Reading the interface between a minibinder and the archaeal protein AUI97_06100

The surface this binder covers on its target, the archaeal UPF0146 protein AUI97_06100, is made mostly of loops, with a little strand and helix alongside. It mixes acidic side chains, lysines and hydrophobic residues. The binder is a helical miniprotein of 68 residues. All the structures here are predictions, and every effect on binding is computed from them rather than measured.

Target sequence: MFEQLVDWIKQNYNDARKIIEIGVGHRIDVAERISKALPQVEILVTDKDESWVRSGKLGRIRAIADDVMFPSLKLYQGASLVYCLHPPGEIVPGLEKLANGVGADLLIVPISDEGHDLPQDKWRELVVNGRIVGWLLSDRTR

Starting binder sequence: MDRDEVYMTIGDIMRDLSEEYGISKTEQSERVRKEMAKYLKENGKVSPERLLAFLLSVLVEIVKEHLQ

At the start, the binder's first helix lies along target residues Phe70 to Leu75 and reaches Lys97. Its second helix meets the target loops carrying Glu50, Asp66, Asp67 and Phe70. Each candidate is made from the best design so far and compared with it.

Would Ser29Gln be preferred over the starting design for engaging the target? No, the start is predicted to bind far better. Ser29, in the binder's second helix, rests against target Asp67 and hydrogen-bonds to it. With glutamine, no reliable binding arrangement emerges, so it is only an inference that the longer side chain lacks room.

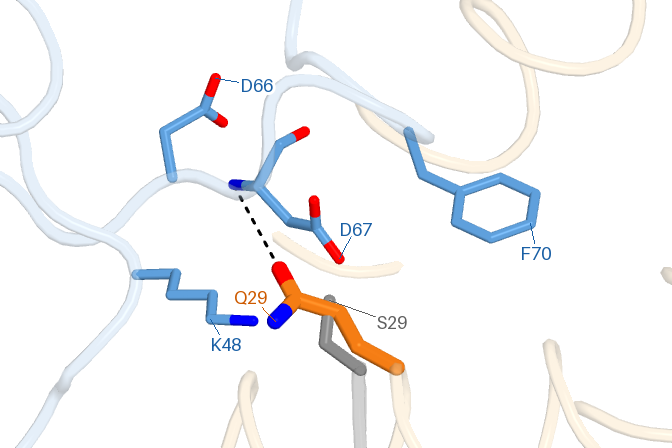
Ser29Gln near target Asp66 and Asp67, with the old side chain in gray, the new one in orange and target residues in blue. These views use one predicted model apiece and draw its polar contacts as dashes; the text counts only contacts that most of the models share.

Is Tyr7Leu worth pursuing? Not for binding, which is predicted to stay about the same. In the first helix, leucine lies against target Phe70 as tyrosine does, suggesting that this contact needs no ring. Binder Arg15 gains a salt bridge to target Asp66 without evident benefit, and Tyr7 stays.

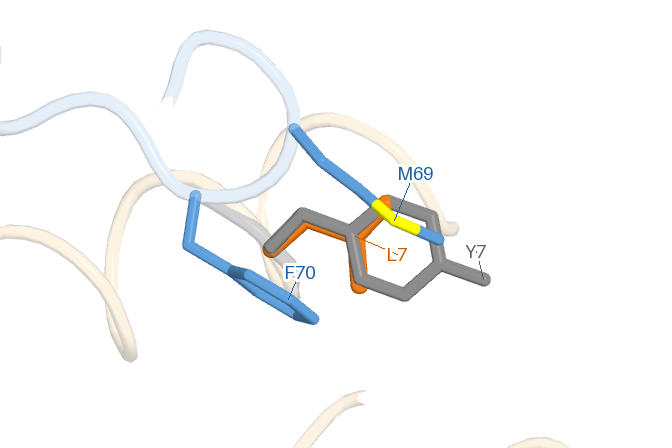
Tyr7Leu beside target Met69 and Phe70.

What is the likely effect of Arg33Tyr? A loss in predicted binding. The second-helix arginine pairs with target Asp67 and leans on Met69, whereas tyrosine contacts Phe70 instead. Binder Ser29 also loses its hydrogen bond to Asp67, so the aromatic contact seems a poor trade for these polar ones.

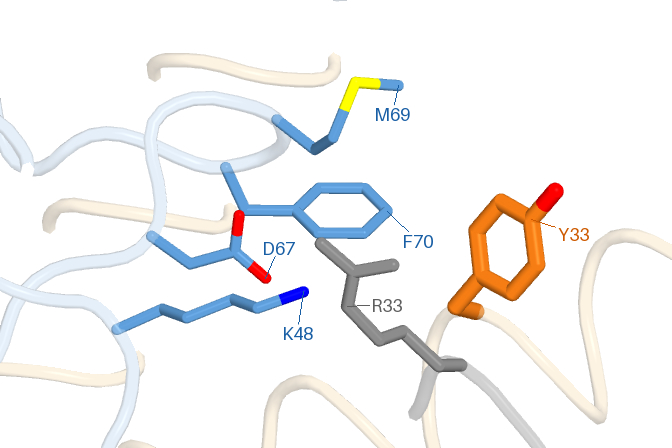
Arg33Tyr with target Asp67, Met69 and Phe70.

What does Met8Phe do to affinity for the target? It raises the predicted affinity. From the first helix, methionine touches target Pro71 and Leu73. Phenylalanine keeps both and also reaches Lys97, whose long hydrocarbon stem can support a ring. The broader packing apparently outweighs a lost salt bridge between binder Asp16 and target Lys74, and Phe8 is carried forward.

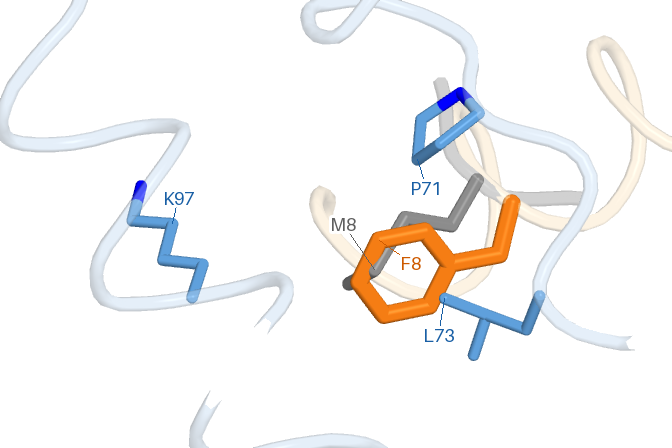
Met8Phe among target Pro71, Leu73 and Lys97.

Would Asp12Trp be preferred over the best design so far? No, it is expected to bind worse. Asp12, in the first helix, hydrogen-bonds to target Ser72, while tryptophan only grazes Pro71 and Ser72. The backbone of binder Gly11 picks up a bond to Ser72, but the large ring finds little to rest on.

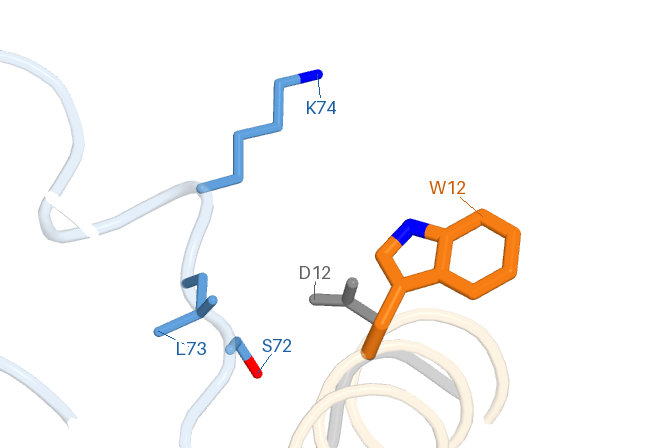
Asp12Trp near target Ser72, Leu73 and Lys74.

Is Asp12Ser worth pursuing, then? Not for binding, as the prediction is essentially unchanged. Serine also gives up the bond to target Ser72 and makes only faint contact. Tryptophan's penalty therefore probably reflects its bulk or hydrophobicity more than the missing bond. Asp12 stays.

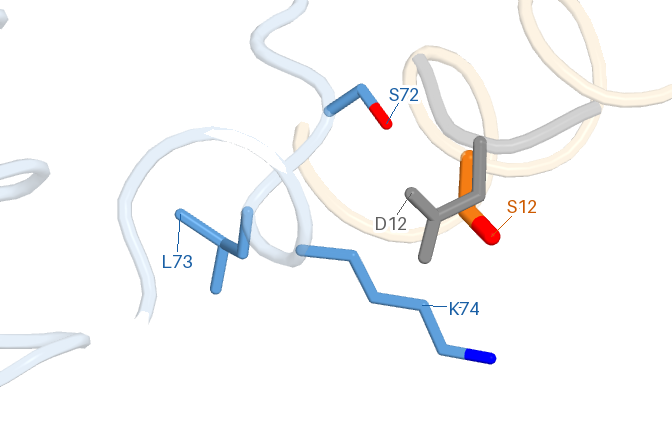
Asp12Ser near target Ser72, Leu73 and Lys74.

What is Phe8Ile likely to do? It brings a large loss in predicted binding. Isoleucine keeps contact with target Leu73 but lets go of Pro71 and Lys97, and binder Asp12 loses its bond to target Ser72. A short, branched side chain seems unable to span this patch as methionine or phenylalanine can.

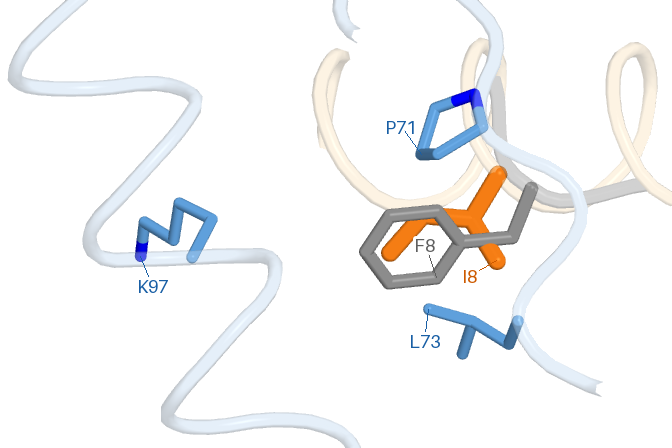
Phe8Ile among target Pro71, Leu73 and Lys97.

What do Arg15Gln and Val32Ala together do to affinity? They raise it in the prediction. In the first helix, Gln15 keeps arginine's packing against target Ser72 and Leu75 and adds Lys74. In the second, Ala32 touches target Phe70 as valine does. Binder Asp16 regains its salt bridge to Lys74 and binder Lys25 bonds to the backbone of target Ala65, though binder Arg33 slips off Phe70. Removing a positive charge near Lys74 may help, as may making room for Phe70, but neither mutation can be credited alone. Both are carried forward.

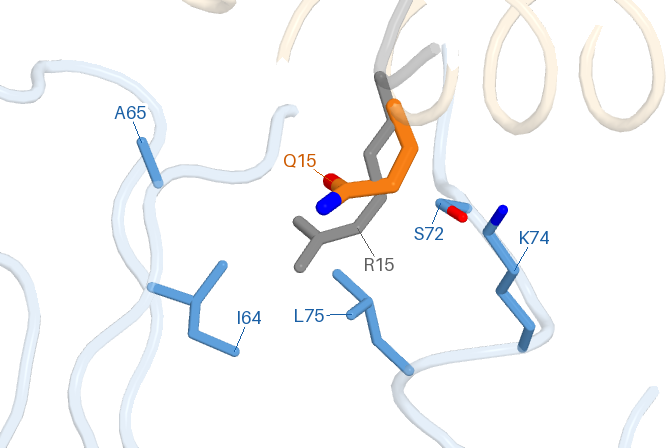
Arg15Gln with target Ala65, Ser72, Lys74 and Leu75.

Would a candidate with Gly11Phe and Gln15Trp engage the target better? No, the best design so far is predicted to bind far better. Binder Gly11 sits at the edge of contact with target Phe70, Pro71 and Ser72, and Gln15 lies against Ser72, Lys74 and Leu75. With both rings added to the first helix, the binder cannot be placed with confidence. Crowding is plausible, from either mutation or both.

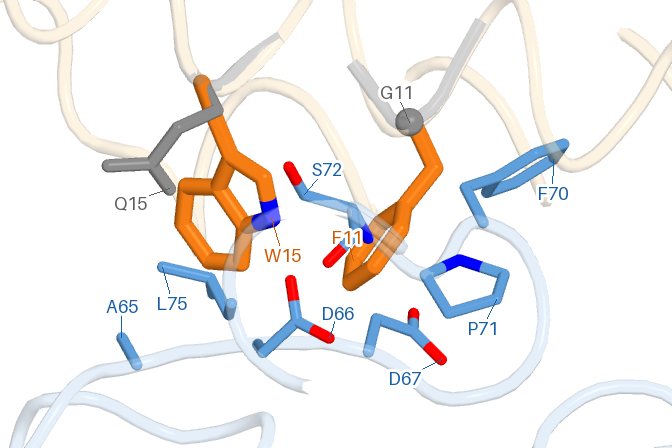
Gly11Phe and Gln15Trp, laid onto the earlier design's pose, near target Phe70, Pro71, Ser72 and Leu75.

Is Leu55Tyr worth pursuing for binding? No, it is modelled to bind worse. Leu55, in the third helix, only brushes target Phe70, and tyrosine makes fuller contact. Binder Tyr7 and Ser29 gain packing on target Met69 and Phe70 respectively, while binder Met36 loses Phe70. Tyrosine may displace a better partner, but the contacts do not clearly explain the loss.

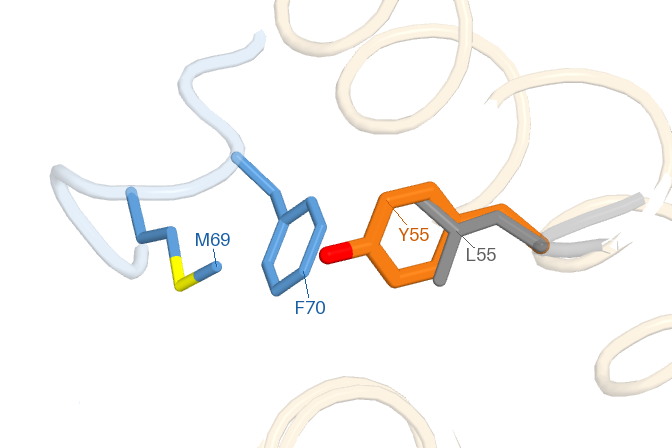
Leu55Tyr beside target Met69 and Phe70.

What is the likely effect of Phe8Lys with Thr26Asp? A large drop in computed binding. Lys8 retains only target Leu73 and brings positive charge toward Lys97. In the second helix, Thr26 hydrogen-bonds to the backbone of target Lys48 and Glu50. Aspartate still touches Glu50 and bonds to it through its own backbone, but puts a negative charge close to Asp49. Either mutation could do harm, and their shares cannot be separated.

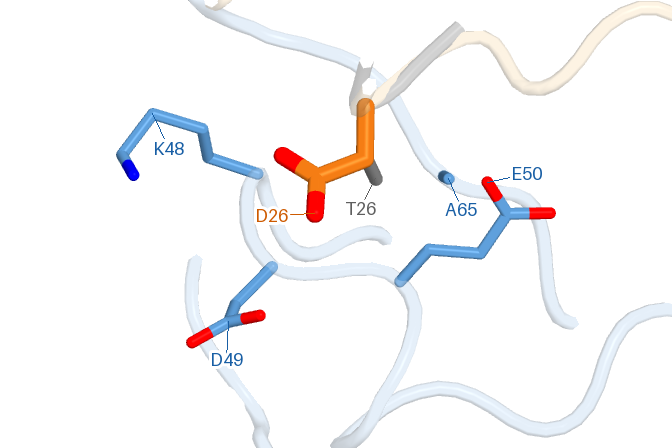
Thr26Asp near target Lys48, Asp49 and Glu50.

What does Lys25Arg do to affinity? It is predicted to raise it. This second-helix lysine forms a salt bridge with target Asp66 and bonds to the backbone of Ala65. Arginine keeps the bridge, lies against Ala65 and Asp66, and bonds to the backbone of Phe70, while its own backbone bonds to Glu50. Its broad, flat tip offers more hydrogen-bond donors, which probably suits this loop. Arg25 is carried forward.

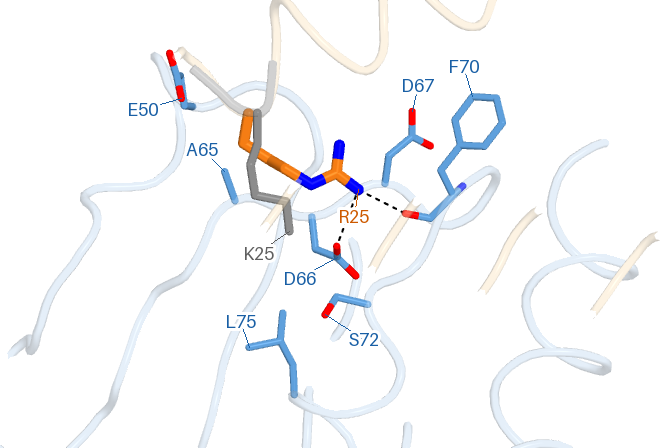
Lys25Arg with target Glu50, Ala65, Asp66 and Phe70.

Would Thr26His be preferred over the best design so far? No, neither is predicted to bind better. Histidine still rests on target Glu50 and bonds to the backbone of Lys48. The bond to the Glu50 backbone goes, perhaps offset by a new salt bridge from binder Glu30 to target Lys48. Thr26 stays.

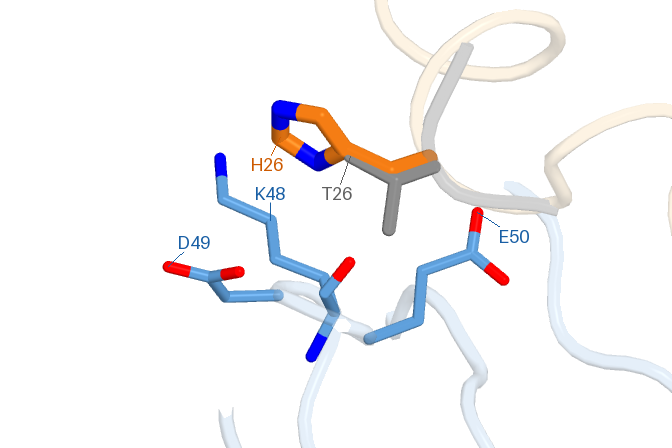
Thr26His near target Lys48, Asp49 and Glu50.

Is Gly11Ser with Ala32Arg worth pursuing? No, predicted binding is far worse. Binder Gly11 and Ala32 are both tiny residues near target Phe70, and enlarging them together leaves no trustworthy model of the complex. They may take space the ring needs, though neither can be blamed separately.

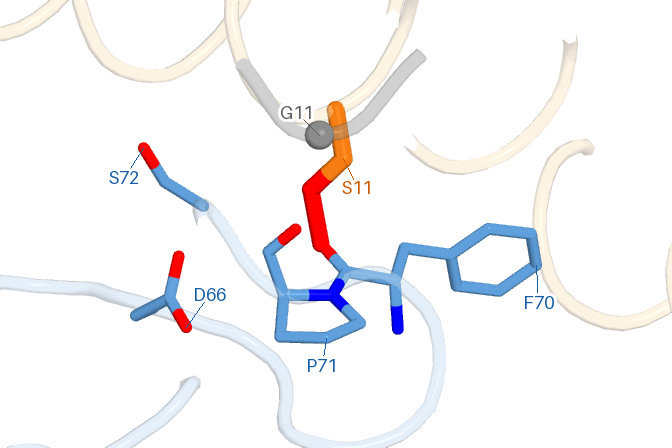
Gly11Ser beside target Phe70, Pro71 and Ser72.

What is likely to follow from Ile10Tyr and Arg33Ala? A large loss in expected binding. In the first helix, Ile10 sits against target Phe70, which tyrosine hardly reaches. Ala33 gives up arginine's salt bridge to target Asp67 and its contact with Met69, and binder Ser29 again loses its bond to Asp67. New contacts from binder Asp12 to target Ser72 and Lys74 do not compensate. The pattern echoes Arg33Tyr, although Ile10Tyr may contribute too.

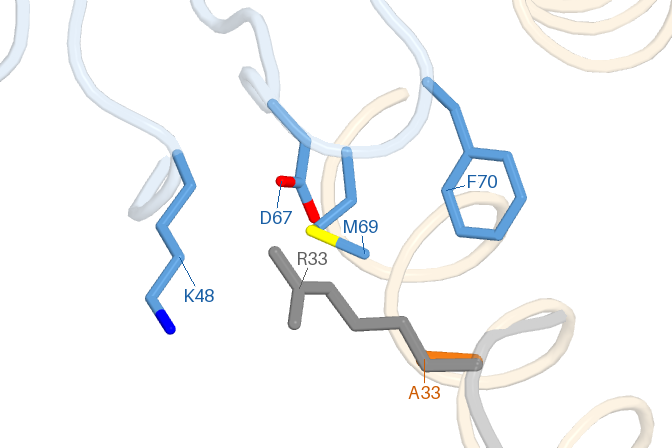
Arg33Ala with target Asp67, Met69 and Phe70.

What does Ser29Glu do to affinity? It sharply reduces the predicted affinity. Serine's hydrogen bond to target Asp67 gives way to a negative charge close to Asp66 and Asp67. Binder Thr26 loses its bonds to the target backbone and binder Arg25 comes off Ala65, despite some new contacts from Asp12 and the Thr26 backbone. Repulsion probably contributes, but neutral glutamine also fares badly here, which points to size as well.

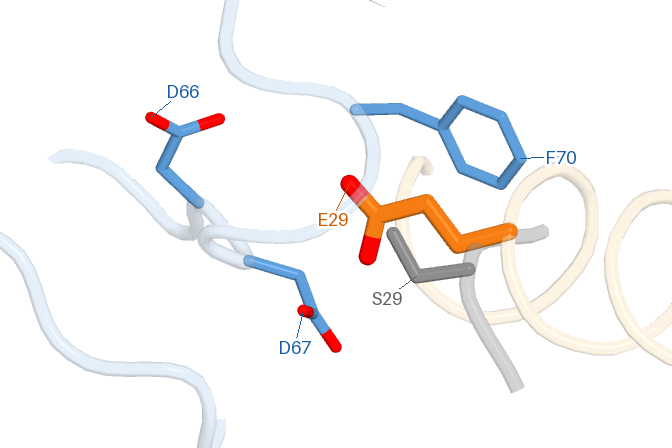
Ser29Glu near target Asp66, Asp67 and Phe70.

Would Ala32Leu be preferred for engaging the target? No, the best design so far is computed to bind far better. Leucine contacts target Phe70 just as alanine does, and binder Arg25 even gains a bond to the backbone of target Ala65. These contacts do not explain the loss, though the extra bulk may strain the packing around the ring.

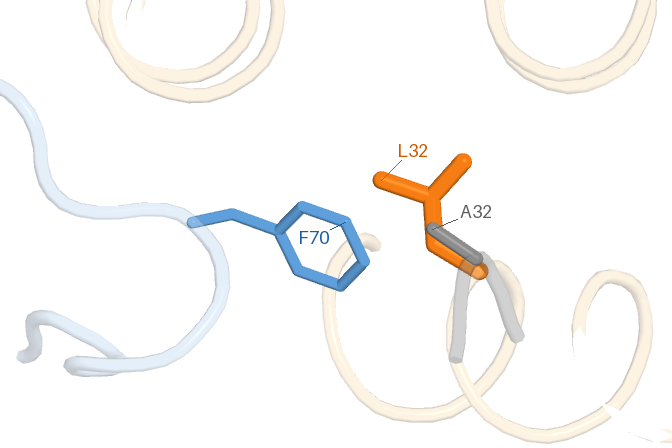
Ala32Leu beside target Phe70.

The best design overall carries Met8Phe, Arg15Gln, Lys25Arg and Val32Ala. It is predicted to bind far better than the start, and its interface is modelled with confidence.

Final binder sequence: MDRDEVYFTIGDIMQDLSEEYGISRTEQSERARKEMAKYLKENGKVSPERLLAFLLSVLVEIVKEHLQ

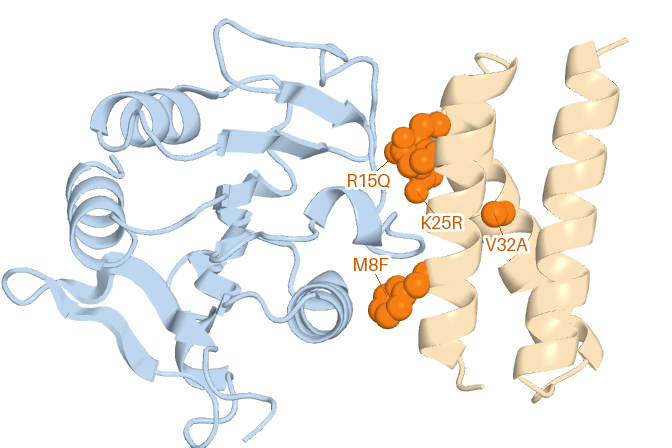
The whole final complex, with the target in pale blue, the binder in pale orange and the side chains that differ from the start as orange spheres.

The predictions favor a binder that cups target Phe70 in a hydrophobic pocket, here lined by Tyr7, Ile10, Met14, Ala32 and Met36. Leucine serves about as well at binder position 7, but position 32 does best kept small. Next to the pocket, they favor an aromatic ring at position 8 that spans target Pro71, Leu73 and Lys97.

Facing the acidic loops, they favor binder Arg25 for target Asp66, and a small hydrogen-bonding Ser29 together with Arg33 for target Asp67. Binder position 26 accepts threonine or histidine, either of which bonds to the target backbone, and position 12 accepts aspartate or serine. Glutamine at 15 is supported only in company with Ala32.

The predictions argue against long side chains at binder position 29, leucine at 32, isoleucine at 8, tryptophan at 12 and tyrosine at 33 or 55. They also caution against new negative charge beside the target's aspartates and, from paired mutations only, against enlarging Gly11.